User: The site on the ATP synthase epsilon chain from Myxococcia mixes exposed hydrophobic side chains with charged groups and backbone available for hydrogen bonds. How can a minibinder cover the greasy parts without stranding the polar ones?

Target: MDTDLATGPLRSGVLRLDVVTPAGVAVRKDVDQVEAPSVDGEFGVLPGHLPLLAALRAGVVRYRSEGKTFVLAVGAGFAEAGGDAMTILTDRCLDAKDVDLAKTRTDLDAASKKLDAFAGAQEGAEFEELSRSVQWFQAQLEAARESGRG

Starting binder: SLREEFDRLFEELLELAAATGFGPQEIEEEDLMANLNYDEMDPEEEGRYLIARLENIERIIRA

The predicted pose of the binder on its target:
């Protein structure tokens, strides 16, 4: 018999997902799988995945729990998985249900126009921060769309 | 401050990962950091832990 119940409530086939920001833990949940937005494209993690590290772009994290799919917007960051756990370290995380669609569209339009008008070299701190803001607003709209809100 | 230190290192690492094209990579089990109970940490402990995670990621990318 499996003795995991004697030392903790982890079940076989469960992945502990933590999404952590400098403001604290945004998500802590036992899930069946996670899909995350690497810089190379989306990748999936199941319980028991071999240890991995990935850089993430701003985008959509999806996870399944008890037959339901949940959708998050995340900023750029890193994902570390293995040992039936997965940690996403990012500076921004927002549940798709909490996205303010009108404000996000307005903010995206404003940031996109500033980026389009950026006349200097497409490098440096100001350019990178503006680019990340655009990607973050796009991630929010994508997450809301995937959750059926827009 | 710990938040300013996190922000500086985080941004540096994002730039490093982009410059190297760092996609999903299999790593050694010894390189995984153990998850801690964040709910039991005070803000200073949590900040130091997050910085330690970033430093570990930096070590892996630069290896």

Expert: This one starts with two helices over the target's strands, joined by loops and a short strand. All structures and binding effects here are computed, not measured. Each round changes the incumbent, the best binder so far, and is judged against it.

User: How do R3N and F10Q alter the interaction?

Expert: The predicted interaction is diminished. In the first helix, N3 still touches target P22, but Q10 trades packing against target G77, F78, T90 and D91 for a hydrogen bond to the L89 backbone. That may poorly repay the lost ring, though neither change is isolated.

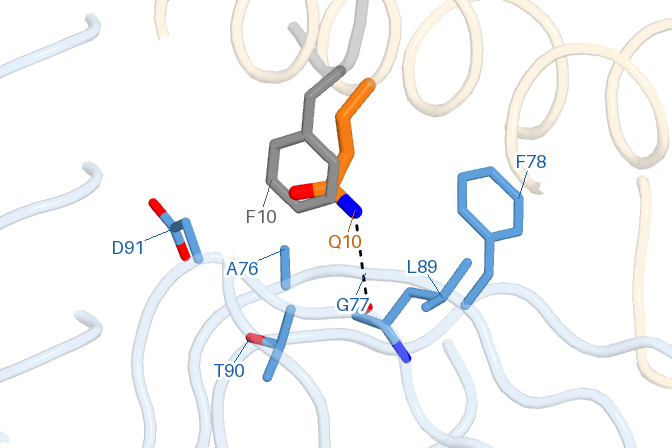
F10Q, with the old side chain gray, the new one orange, and target residues including F78, L89 and D91 blue. The close-ups each come from a single predicted structure, whose polar contacts are dashed; some don't hold up in repeat predictions, and the text doesn't count them.

User: Which direction does binding move with L13A and E26F?

Expert: Nowhere much, as predicted. A13 still reaches target F78, although binder F10 loses it. On the short strand, F26 rests against target L50, which glutamate only grazed, with no net benefit from the pair.

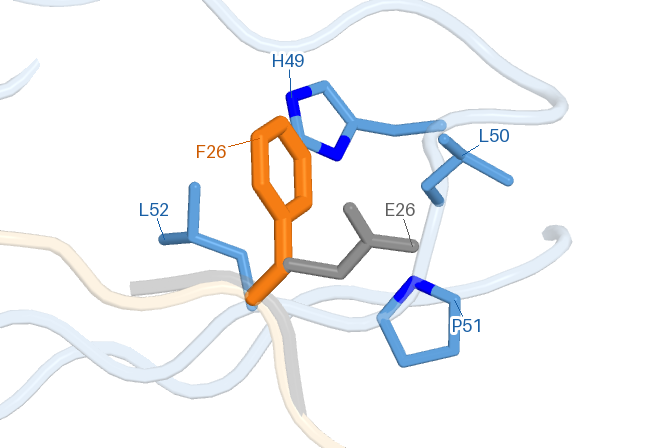
E26F beside target H49, L50, P51 and L52.

User: Should we expect improvement from L14I and I57R?

Expert: No, expect a large decline. I14 keeps the same partners. In the second helix, R57 gains a salt bridge to target E80 but lies against target L53 and F78. Charge on that hydrophobic patch may be costly, as may a beta-branched residue in the first helix.

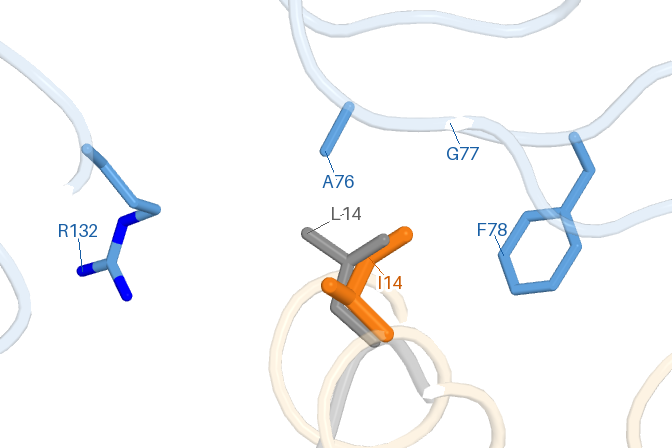
L14I with target A76, G77, F78 and R132.

User: With L13I, would binding get stronger?

Expert: No, predicted binding stays about the same. Isoleucine meets target F78 as leucine and alanine do, suggesting some freedom of shape here.

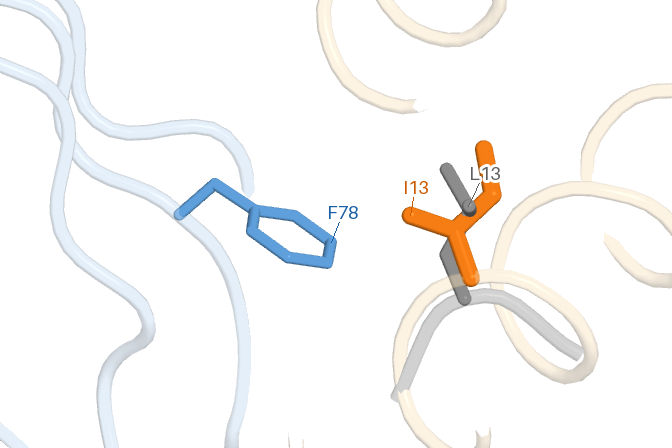
L13I beside target F78.

User: Do Q25E and M33F leave binding intact?

Expert: Yes, essentially untouched in the prediction. These positions hydrogen-bond to target L53 and E80, respectively, through their own backbones, which plausibly explains why both bonds survive new side chains.

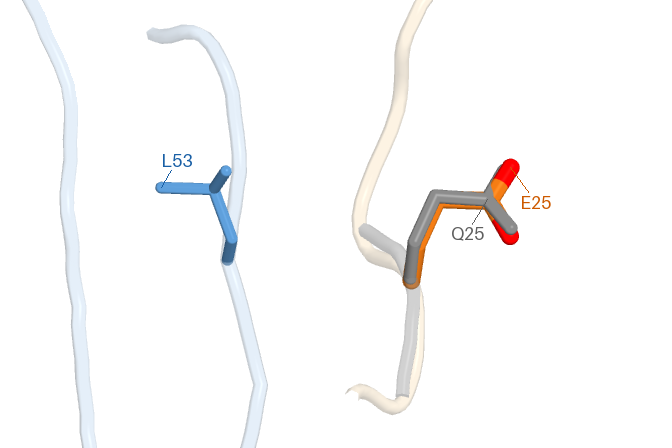
Q25E beside target L53.

User: What is your best estimate for F6L?

Expert: It weakens binding, by this prediction. In the first helix, L6 retains target P22 but loses L89, while binder F10 and L14 both lose target F78. Removing the ring may shift how the helix sits.

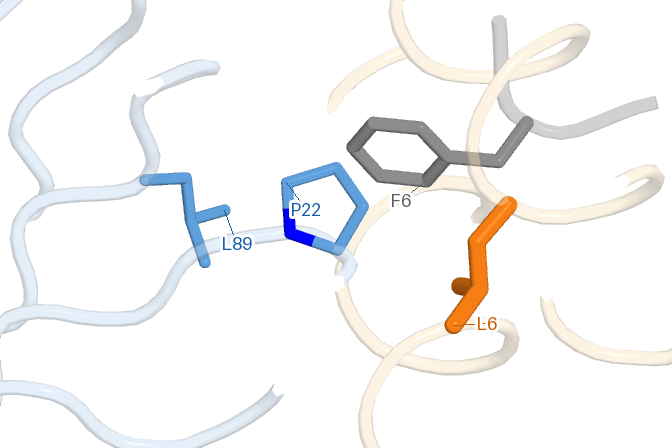
F6L with target P22 and L89.

User: What do F10H and E46D do to the interaction?

Expert: They leave the modelled interaction about unaltered. H10 gives up several phenylalanine contacts but keeps target D91 and hydrogen-bonds to the target's A76 backbone, so a polar ring may be an adequate substitute. Binder position 46 has no lasting contact either way.

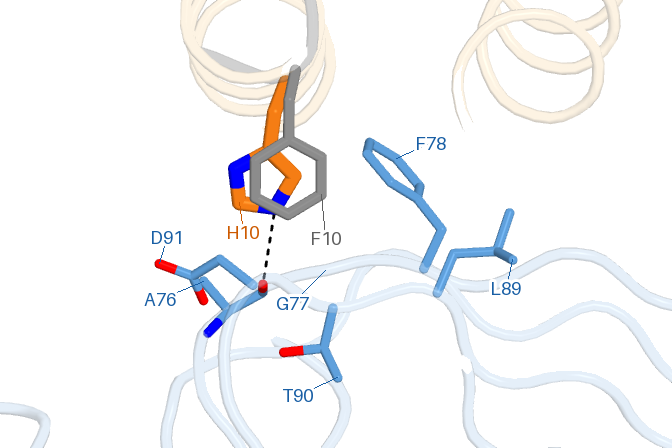
F10H with target A76, F78 and D91.

User: Which way does binding go with E11M and F22I?

Expert: It is predicted to stay flat. M11 replaces a salt bridge to target R132 with packing, while loop residue I22 leaves target L53 and only brushes V39 and A55. Neither original contact seems indispensable.

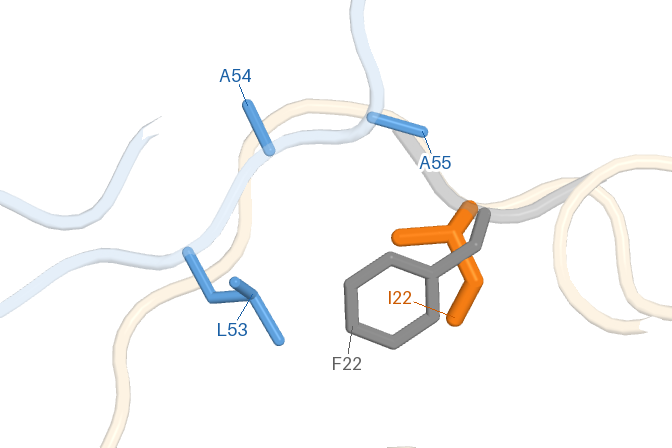
F22I with target L53, A54 and A55.

User: If we introduce R53M and L54Y, should the binder improve?

Expert: No, expect a steep decline. In the second helix, M53 touches target E80 and L89 but cannot keep the E80 salt bridge, and Y54 loses leucine's contact with target L89. Binder F10 also moves off target G77 and F78. Lost charge pairing, added bulk or both could be responsible.

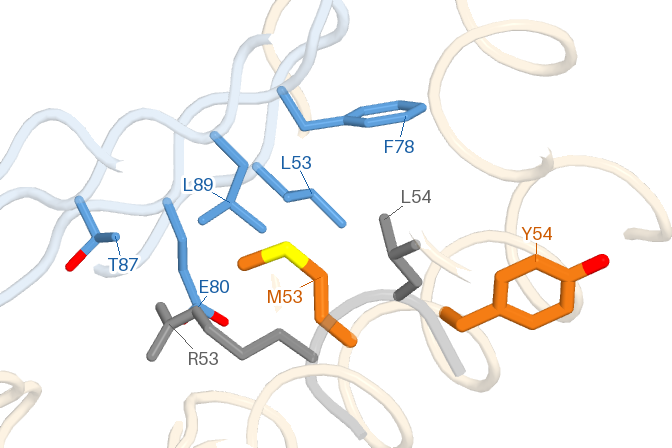
R53M and L54Y with target E80, T87 and L89.

User: Would E26M and I27F strengthen binding?

Expert: No, it is predicted to weaken. M26 gains target H49 and L50, and F27 keeps its backbone bond to target P51 and its packing on P51, L52 and L53. Binder L32 loses target G82. The larger ring may crowd the loop, but the contacts give no clear explanation.

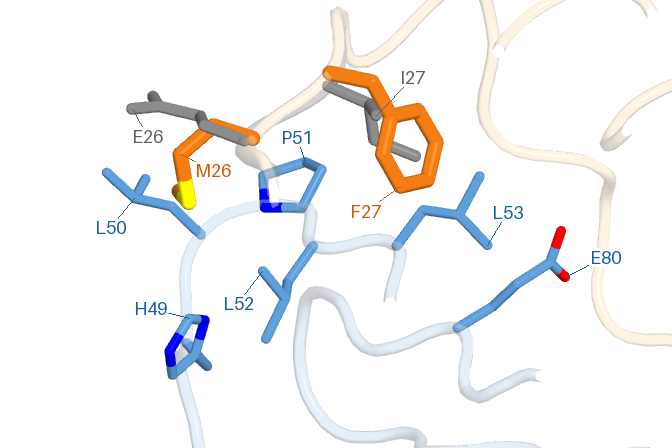
I27F and E26M with target H49 through L53.

User: Does binding survive L36D?

Expert: Yes, the prediction hardly moves. This loop leucine only skims target R28, so there is probably little to lose, and aspartate finds no steady partner.

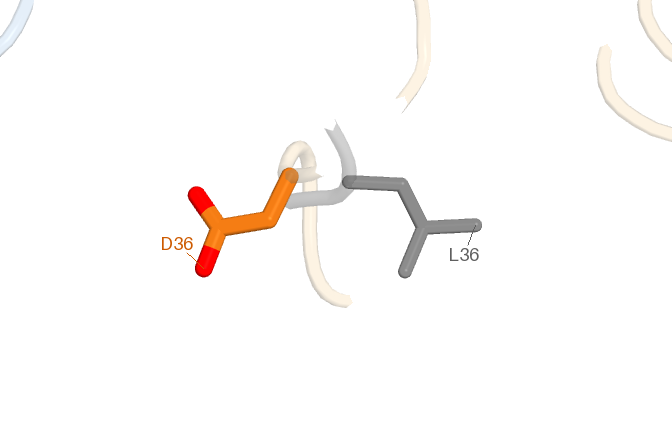
L36D, with no target residue near enough to draw.

User: Would you estimate that E26N and L36M strengthen, weaken or preserve binding?

Expert: They preserve it, by the computed estimate. Both positions remain at the fringe, N26 near target P51 and L52, and M36 near target R28. The starting design is still the incumbent.

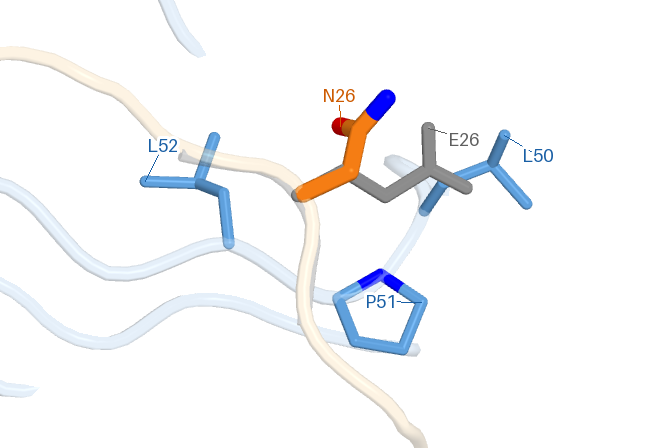
E26N beside target L50, P51 and L52.

User: How do P24I and M33S affect the interaction?

Expert: The predicted interaction is enhanced, and both changes carry forward. On the strand, I24 keeps target F43 and A54 while releasing S38 and D40, and binder G23 gains a backbone bond to target A55. S33 adds a side-chain hydrogen bond to target E80, though binder D39 loses its salt bridge to target R28. Better strand pairing without proline, the new hydroxyl or both may contribute.

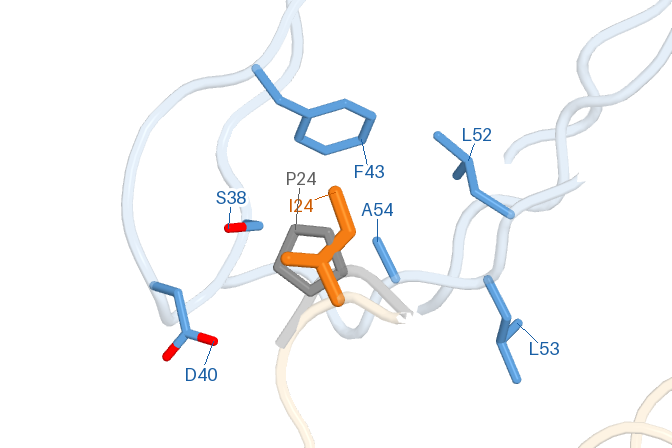
P24I with target S38, D40, F43 and A54.

User: Where does binding move with R3E and E11D?

Expert: It stays level in the prediction. E3 scarcely reaches target P22, and the shorter D11 loses the salt bridge to target R132, again suggesting that this pairing contributes little.

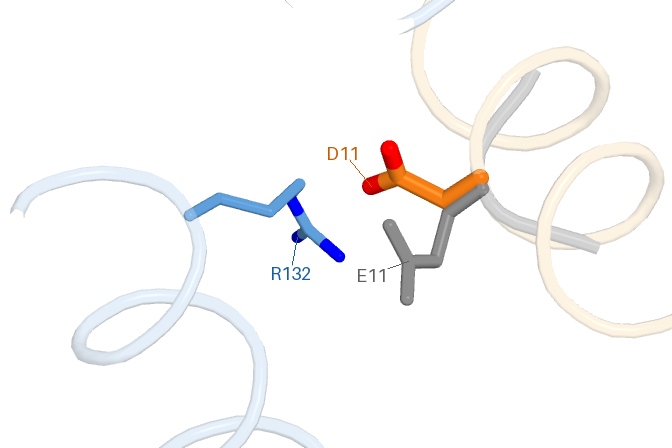
E11D with target R132.

User: Should G23A improve the binder?

Expert: No, expect no meaningful difference. The added methyl meets target D40, and the loop keeps its backbone bond to target A55, so there appears to be room for it.

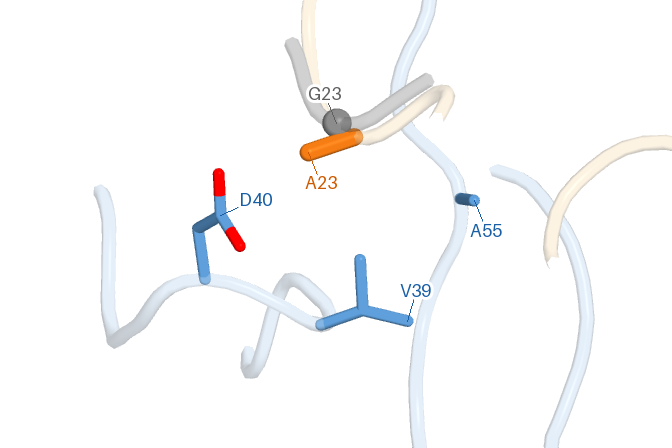
G23A with target V39, D40 and A55.

User: If the binder carries D31G, does it bind more strongly?

Expert: No, modelled binding is much the same. Either loop residue makes only glancing contact with target E80. Binder D39 regains target R28 without evident benefit.

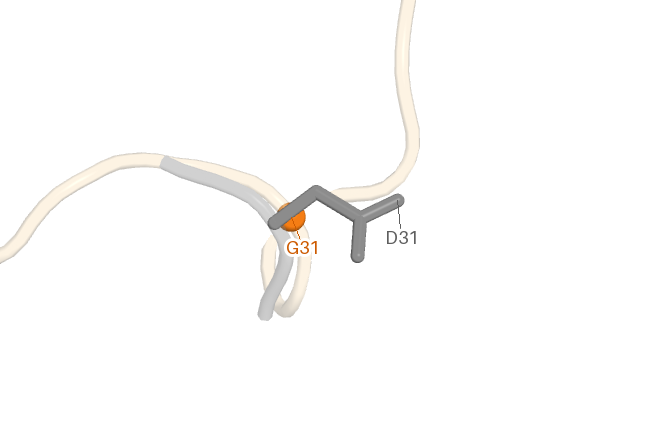
D31G, with no target residue close enough to show.

User: Does F6Y leave binding intact?

Expert: Yes, and it improves predicted binding, so it joins the incumbent. Y6 itself loses target P22 and just grazes L89, but binder F10 gains target L89, and binder Y38 and D39 engage target R28. The benefit may be indirect, since the hydroxyl shows no bond to the target.

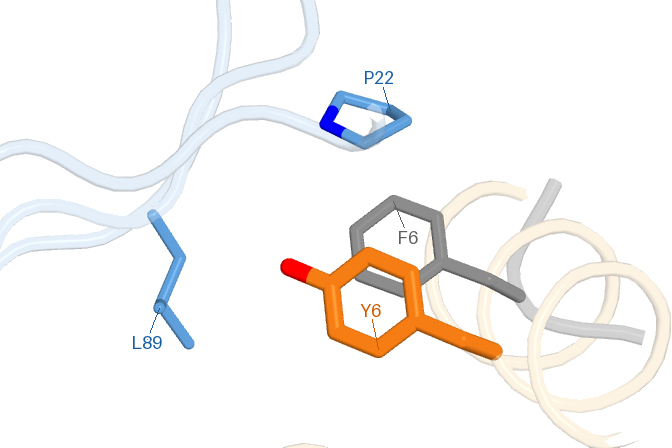
F6Y with target P22 and L89.

User: What is your estimate for Q25R?

Expert: It preserves binding, by this prediction. Arginine keeps the strand's backbone bond to target L53, as glutamine and glutamate do, so charge seems to matter little here.

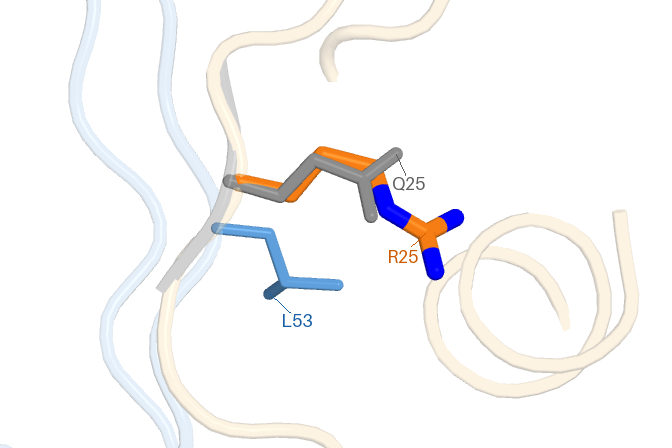
Q25R beside target L53.

User: Which design is best overall?

Expert: The one carrying F6Y, P24I and M33S, which has a confidently modelled interface and is predicted to bind better than the start.

Final binder: SLREEYDRLFEELLELAAATGFGIQEIEEEDLSANLNYDEMDPEEEGRYLIARLENIERIIRA

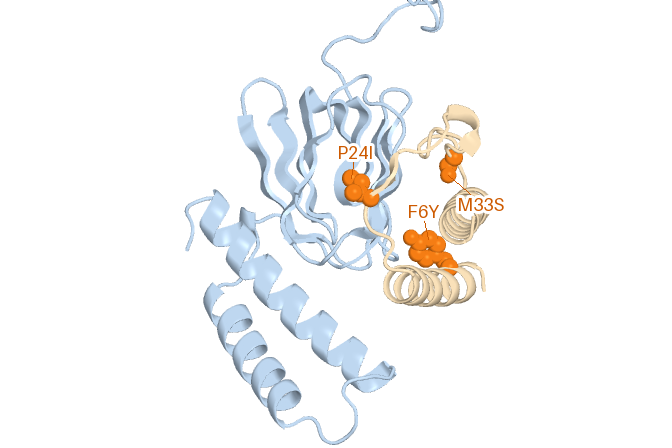
The final complex, with the target pale blue, the binder pale orange and side chains that differ from the start as orange spheres.

User: What does this target want from a binder?

Expert: The predictions favor hydrophobic cover over target L53, F78 and L89, supplied by a ring at binder position 10 and aliphatic side chains at 14, 27, 54 and 57. Binder position 6 favors an aromatic residue, with tyrosine ahead of phenylalanine. Around that core, they favor backbone pairing through binder positions 23, 25 and 27, isoleucine at 24 together with serine at 33, and arginine at 53 facing target E80. Binder positions 11, 13, 25 and 36 tolerate variety.

They disfavor F6L and the pairs R3N with F10Q and E26M with I27F. Most of all, avoid L14I with I57R and R53M with L54Y, which suggest keeping charge off the hydrophobic patch and preserving the second helix's fit and salt bridge, though the blame within each pair remains uncertain.